Client: The target is a class I SAM-dependent methyltransferase from Gammaproteobacteria.

Target sequence: MAQQTNVAKFFEQWEIYQSVIVNNYMFHSEIVDIVTNEIDRFESLSILDLGCGDAYVVGKSITGDKKVDYHGVDISNASLQFARENLQGINGAATLINNDFVAELENIHRAFDIIISGYTLHHLEAEDKKRFFSSVAGVLAERGVFIFYDIEKEPKETPADFNERCCNIVANRWVSLGKKGTENTTTHMKESDKPETEAFHREGMKKAGLSAIRKVFRDKDDRYSVYIAERN

Starting nanobody, numbered sequentially: DVQLVESGGGLVQAGGSLGLSCAASGTISKYNAMGWYRQAPGKQREMVATSIGSGLLEYADSAKGRFTISRDNAKNTVYLQMNSLKPEDTAVYYCNYLGITETGKIAEYWGQGTQVTVSS

A model of the two together, with the target as the first chain:
């Protein structure tokens, strides 16, 4: 199926993404709980969601009558249409921006109570990751929090070792993807994922002026981490 | 399963206008795209216009500026307004539905097609 159109190519990638969500392969259920707990600390708030996709995590995390000023940034206009659907009915406003999130972050001249970046940073080179953390700190409100989740390798692993270990887990345990989905996913990981260590992430956030850095989740196979950090 | 019912085709003079509609029924997924393709005699089927979710619109170059796709999500219905029609727009127009099932898999459905004939 889907051999010829941009819509069909998008849906092939979307199928993989939805399978990951439905089967909790990347722990979105736990991430939603963490984000919900942080949102619940505010009566009203502004949220910047960098690389938001369809806004699944934030859309599931807003409960009750909280007044939310949501800003989502993603390079995929198609994903943002689904984000609009997922954010219908929030108490407040949703602004969806079709742009590269690194570029958009540098153009923002206001502060946000919660800034979220999930499963997007691992595509950047190391120096761009460091600059990203600095840009985040620059738009975080005085008492705001940054929620960051991504792949994270062990210190003794090379990036190639980590990527191969993760690919073996995909091949052996992500059975819902099927053969083609598994091949597409593992090829992408080997070609594109640039994992870093906990030390790299902590130092990058600390140098950016973020503090109270807490790792609040690590999966049982040492692949994914969730951090919460605050502005100094 | 999803069923697609197309209507609105017919014969029209060059320069005229025609509106197509396609209503989807059955198990409609949360994440879907609906759109229009066409197949002229002796040609391969080609995309004309597509709507993803509630508002992303994509048009073939041949349709830009003349055709407008729109969607009524409450009725799960997609429309194609075709203005300034040309004889080369003569084709069978097909409604297409792509969706993601609750198990995370792609499901694709096609309508039976409706003939549009543009006379010179």
């Amino acid at each position: 199926m889907a051999q010829q159109t941009n819509v069909a190519k998008f849906f092939e990638q979307w199928e993989i993404y939805q399978s990951v969500i439905v089967n909790n392969y990347m722990f979105h259920s736990e991430i939603v709980d963490i984000v919900t707990n942080e949102i619940d600390r505010f009566e009203s708030l502004s949220i910047l969601d960098l690389g938001c996709g369809d806004a699944y995590v934030v859309g599931k995390s807003i409960t009750g009558d909280k007044k939310v000023d949501y800003h989502g940034v993603d390079i995929s206009n198609a994903s943002l249409q689904f984000a609009r659907e997922n954010l219908q009915g929030i108490n407040g406003a949703a602004t969806l921006i079709n742009n590269d999130f690194v570029a958009e972050l540098e153009n923002i001249h206001r502060a946000f109570d919660i800034i979220i970046s999930g499963y997007t940073l691992h595509h950047l080179e190391a120096e761009d990751k460091k600059r990203f953390f600095s840009s985040v700190a620059g738009v975080l409100a005085e008492r705001g929090v940054f929620i960051f989740y991504d792949i994270e390798k062990e210190p003794k692993e090379t990036p190639a070792d980590f990527n191969e270990r993760c690919c073996n887990i995909v091949a052996n345990r992500w059975v819902s993807l099927g053969k083609k989905g598994t091949e597409n996913t593992t090829t992408h990981m080997k070609e594109s994922d640039k994992p870093e260590t906990e030390a790299f992430h902590r130092e990058g956030m600390k140098k950016a002026g973020l503090s109270a850095i807490r790792k609040v989740f690590r999966d049982k196979d040492d692949r994914y981490s969730v951090y919460i950090a605050e502005r100094n | 399963d999803v069923q697609l019912v197309e209507s609105g085709g017919g014969l029209v003079q060059a320069g005229g206008s025609l509106g197509l509609s396609c209503a989807a029924s059955g198990t409609i997924s949360k994440y879907n795209a609906m759109g229009w393709y066409r197949q002229a005699p002796g040609k391969q089927r080609e995309m004309v216009a597509t709507s993803i979710g509630s508002g992303l619109l994509e048009y073939a170059d041949s349709a830009k500026g003349r055709f407008t796709i729109s969607r009524d999500n409450a009725k799960n219905t997609v429309y194609l307004q075709m203005n300034s029609l040309k004889p080369e727009d003569t084709a069978v127009y097909y409604c297409n539905y792509l969706g993601i099932t609750e198990t995370g898999k792609i499901a694709e459905y096609w309508g039976q097609g409706t003939q549009v004939t543009v006379s010179s």

Consultant: All structures and effects on binding here are computed predictions, not measurements.

Client: The first trial combines binder mutations K30->L in CDR1 with L98->I and E108->L in CDR3. K30 hydrogen-bonds to target N86, L98 rests against target F11, and E108 grazes target M1. Before I order this, does it hurt binding?

Consultant: No, it's predicted to be essentially neutral, so the starting design stays. L30 trades the hydrogen bond for packing against target E85, I98 still meets F11, and L108 has no lasting contact. Individual effects could be small or cancel out.

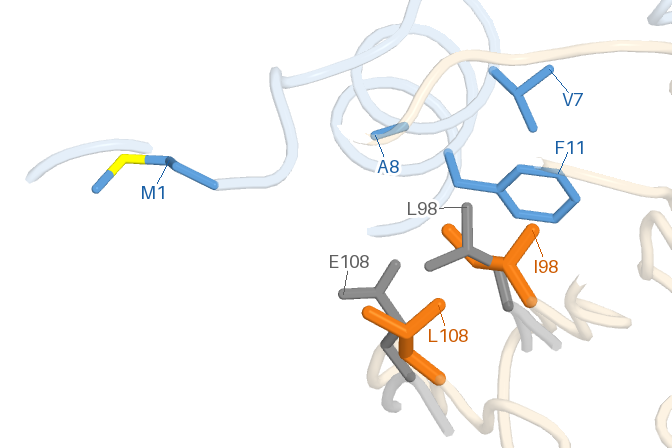
L98->I and E108->L near target M1, V7 and F11, with old side chains gray, new ones orange and target residues blue. The close-ups each come from a single predicted structure, whose polar contacts are dashed; the description keeps to bonds found in a majority of the models.

Client: Binder S54, in CDR2, only brushes target Q81. Does S54->Q reduce affinity?

Consultant: No, predicted affinity seems steady, and the mutation isn't kept. Glutamine also just skims Q81, so its extra reach apparently adds little.

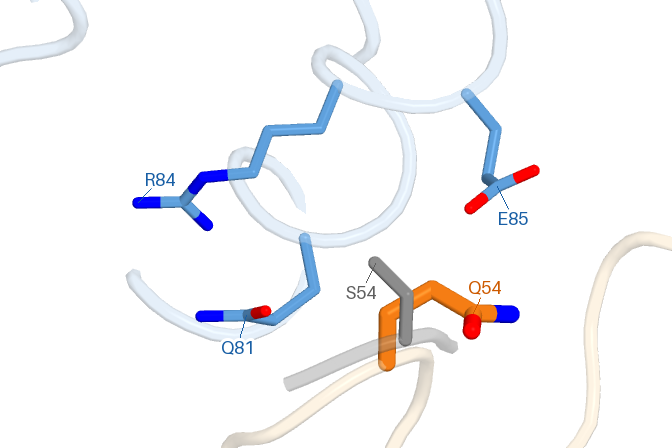
S54->Q beside target Q81, R84 and E85.

Client: Assume L98->G removes the binder side chain lying against target F11. Is binding predicted to drop?

Consultant: Yes, sharply, and no reliable binding arrangement emerges. Glycine probably leaves a gap beside the aromatic ring that either leucine or isoleucine can fill.

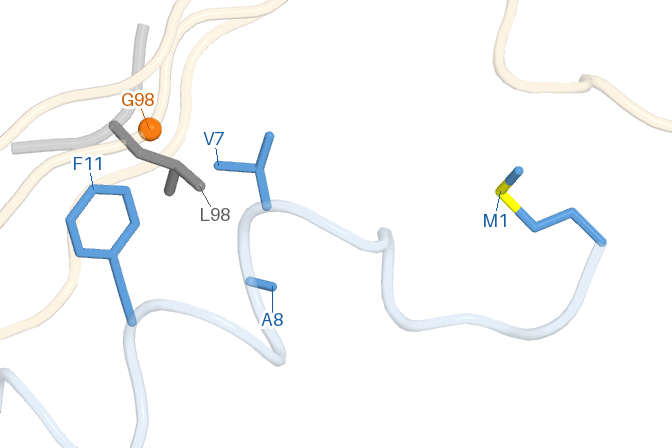
L98->G near target V7, A8 and F11.

Client: Binder L57, in CDR2, has no consistent target contact. Before I order L57->W, does it hurt binding?

Consultant: No, it's actually predicted to help, making this the best design so far. W57 has no consistent contact either, though binder I52 now meets target Q81. The benefit may be indirect; the contacts don't establish why.

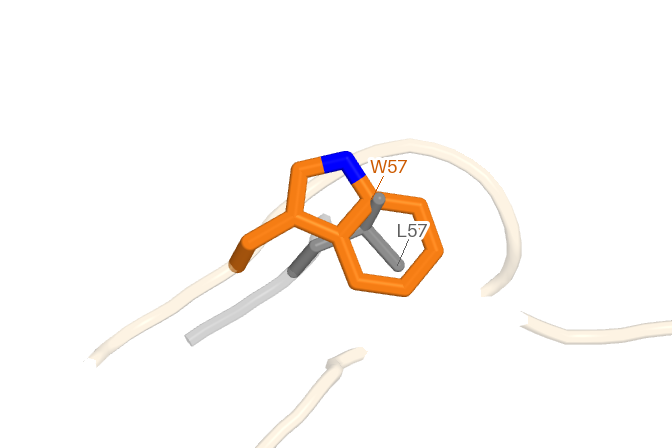
L57->W, with no target residue close enough to draw.

Client: In that design, CDR1's Y31 leans on target F82 and hydrogen-bonds to target N86. Does Y31->L reduce affinity?

Consultant: Yes, predicted affinity falls steeply, and the binder can't be placed with confidence. Leucine lacks both the aromatic ring and the hydroxyl, so lost packing and hydrogen bonding may both contribute.

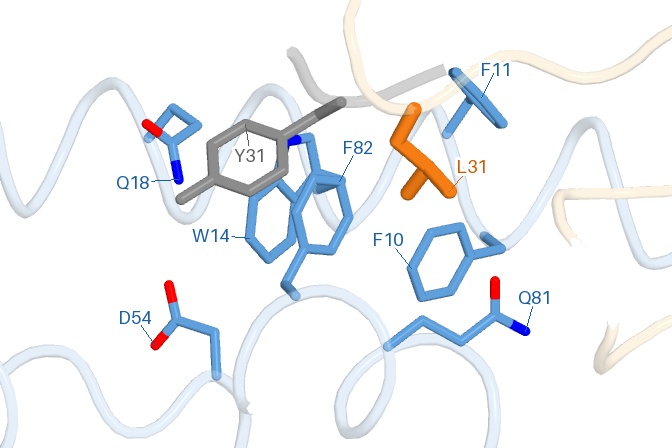
Y31->L among target W14, Q18, D54 and F82.

Client: Binder L98 now touches target V7 and F11. Assume L98->I is introduced alone. Is binding predicted to drop?

Consultant: No, it's predicted to stay level, and leucine remains. I98 keeps F11 but loses V7, while binder I52 loses target Q81. A similarly sized hydrophobic side chain seems sufficient.

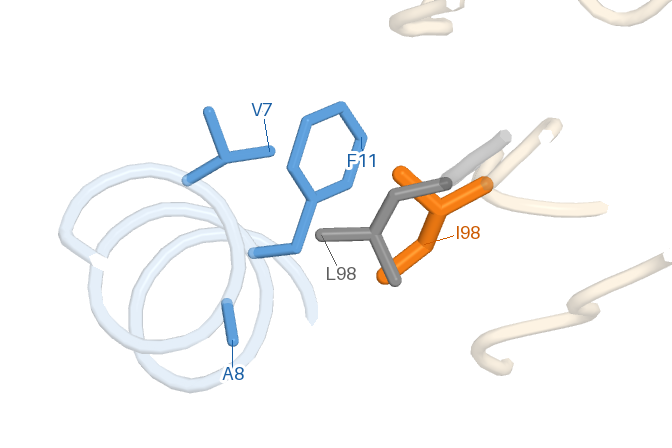
L98->I beside target V7, A8 and F11.

Client: CDR2's E58 lies against target N6 and hydrogen-bonds to it. Before E58->D goes on the order sheet, does it hurt binding?

Consultant: No, the prediction is essentially neutral, so E58 stays. The shorter aspartate keeps the hydrogen bond, which may be what matters, but loses the packing. Binder L98 also loses its contact with target F11.

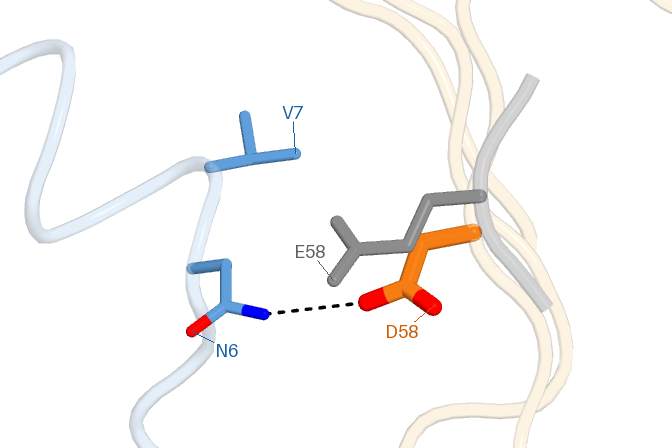
E58->D next to target N6 and V7.

Client: CDR2's I52 nestles among target V7, A78, Q81 and F82. Does I52->W reduce affinity?

Consultant: Yes, computed affinity decreases greatly, with no dependable bound structure. The bulky indole probably can't fit a hollow that isoleucine already fills.

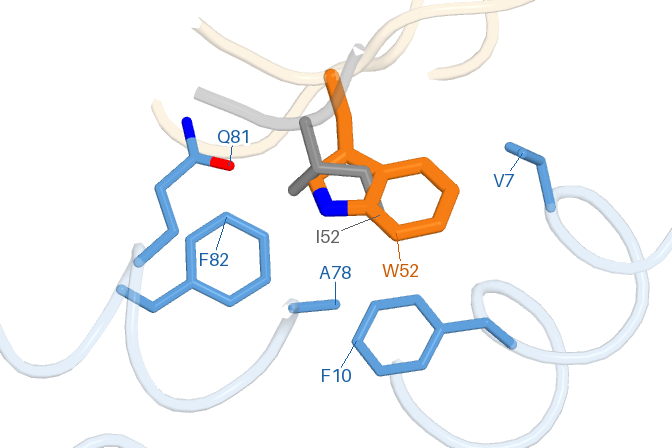
I52->W among target V7, F10, A78, Q81 and F82.

Client: Assume A33->L, E58->H and G104->K enter the binder together. CDR1's A33 sits against target F11, E58 hydrogen-bonds to target N6, and CDR3's G104 skims target E15 and Q18. Is binding predicted to drop?

Consultant: Yes, by a lot. The complex is too uncertain to read new contacts from. Crowding at F11 is plausible, but this trial can't single out one mutation.

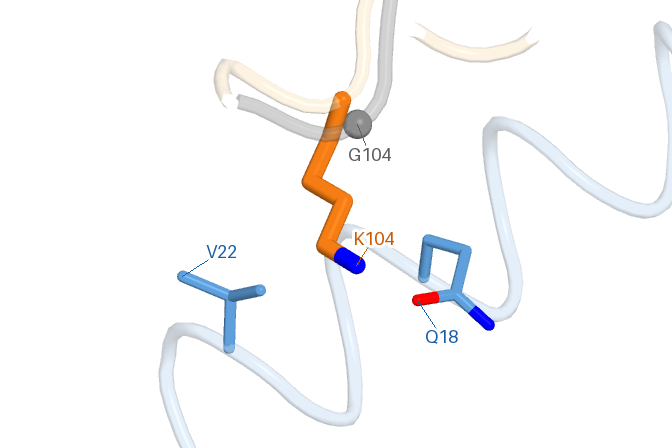
G104->K near target Q18 and V22, with the variant laid onto the earlier design's pose.

Client: Take A33->I alone, at that same contact with target F11. Before I order it, does it hurt binding?

Consultant: Yes, predicted binding suffers badly, leaving no convincing placement. Both larger residues tried here appear in much poorer designs, suggesting that F11 leaves room for little more than a methyl group.

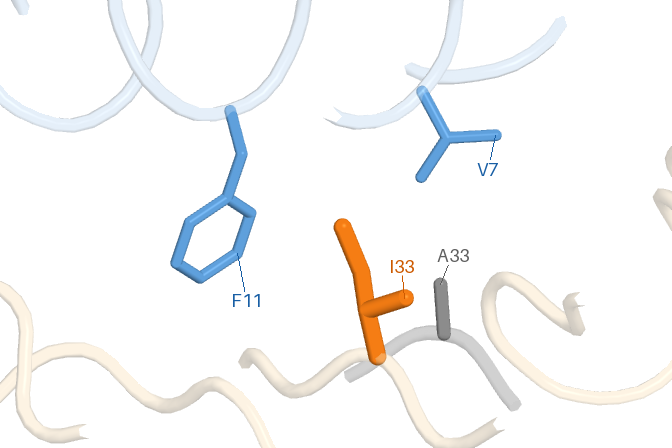
A33->I beside target V7 and F11.

Client: CDR3's G99 makes only glancing contact with target F11. Does G99->P reduce affinity?

Consultant: Yes, modelled affinity plunges, and the binder's position becomes uncertain. Proline restricts the backbone and removes its amide hydrogen, so it may disrupt a loop shape that glycine permits.

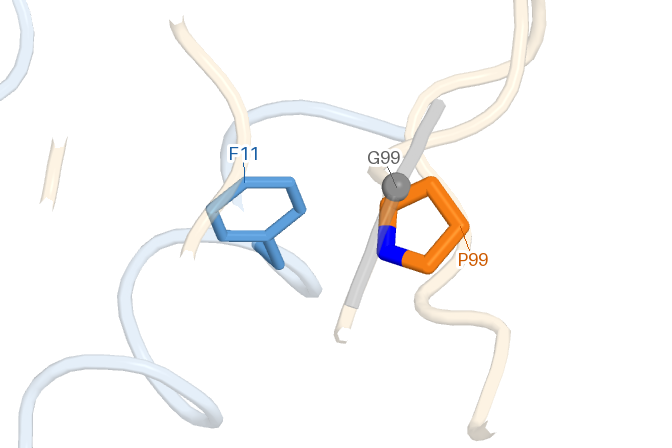
G99->P near target F11, with the variant overlaid on the earlier design's pose.

Client: CDR2's G55 hydrogen-bonds through its backbone to target Q81. Assuming G55->S, is binding predicted to drop?

Consultant: No, it's predicted to hold level, and glycine stays. Serine also hydrogen-bonds to Q81, apparently an even exchange.

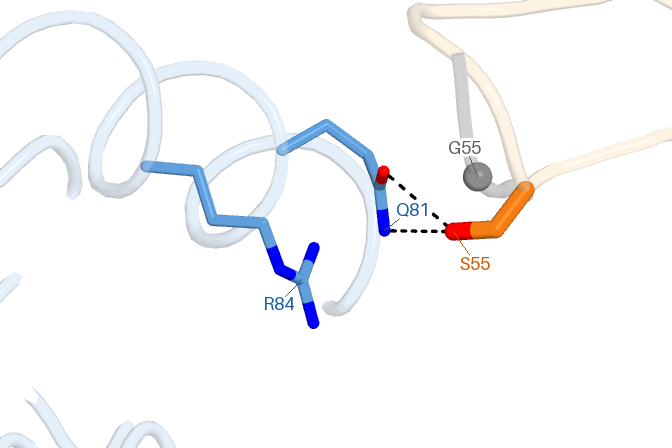
G55->S beside target Q81 and R84.

Client: Back to binder G104, which hardly reaches target E15 and Q18. Before I order G104->A, does it hurt binding?

Consultant: No, it's predicted to help greatly, and it joins W57 in the best design so far. A104 settles against target Q18 and S19. Its methyl likely fills a small gap along that helix and may also steady the loop.

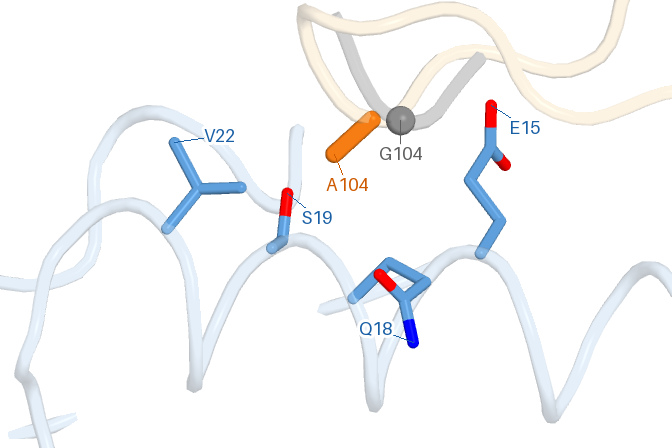
G104->A facing target E15, Q18, S19 and V22.

Client: Binder K30 hydrogen-bonds to target N86, binder S54 brushes target Q81 and E85, and CDR2's L56 covers target N77, A78 and Q81. Does combining K30->H, S54->R and L56->A reduce affinity?

Consultant: No, predicted affinity increases, and all three are kept. H30 preserves the N86 bond, R54 only grazes target Q81, E85 and Q88, and A56 has no stable contact. Binder W57 now reaches target N6 and V7, and binder Y31 gains packing against target D54, while binder G55 loses its bond to Q81. Trimming L56 may let W57 move in, but no mutation can be credited alone.

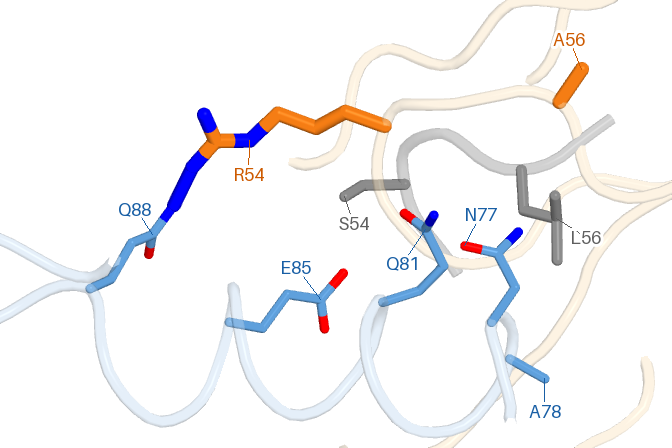
S54->R and L56->A near target N77, A78, Q81, E85 and Q88.

Client: Which design is best overall?

Consultant: The one carrying K30->H, S54->R, L56->A, L57->W and G104->A. It's predicted to bind far better than the start, with a confidently modelled interface.

Its sequence: DVQLVESGGGLVQAGGSLGLSCAASGTISHYNAMGWYRQAPGKQREMVATSIGRGAWEYADSAKGRFTISRDNAKNTVYLQMNSLKPEDTAVYYCNYLGITETAKIAEYWGQGTQVTVSS

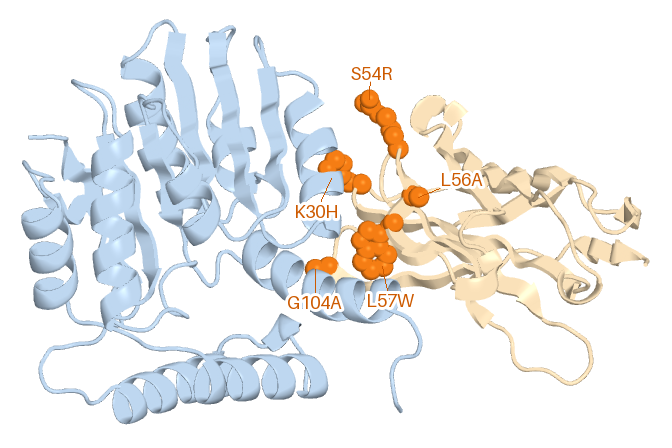
The whole final complex, with the target pale blue, the binder pale orange and side chains that differ from the start as orange spheres.

Client: What does this target want from a binder?

Consultant: The predictions favor snug hydrophobic packing against its helices. Binder A33, L98, I100 and I106 surround target F11, while binder I52 and aromatic Y31 meet target F82. Binder W57 covers target N6, V7 and A78, and little A104 fits against target Q18 and S19. Hydrogen bonds complete the interface, from binder H30 and Y31 to target N86, and from binder E58 to target N6.

On the binder, they favor tyrosine at 31, alanine at 33 and 104, medium aliphatic side chains at 52 and 98, tryptophan at 57, and either acidic residue at 58. They argue against adding bulk at 33 or 52, giving up the tyrosine at 31, stripping the side chain from 98, or putting proline at 99.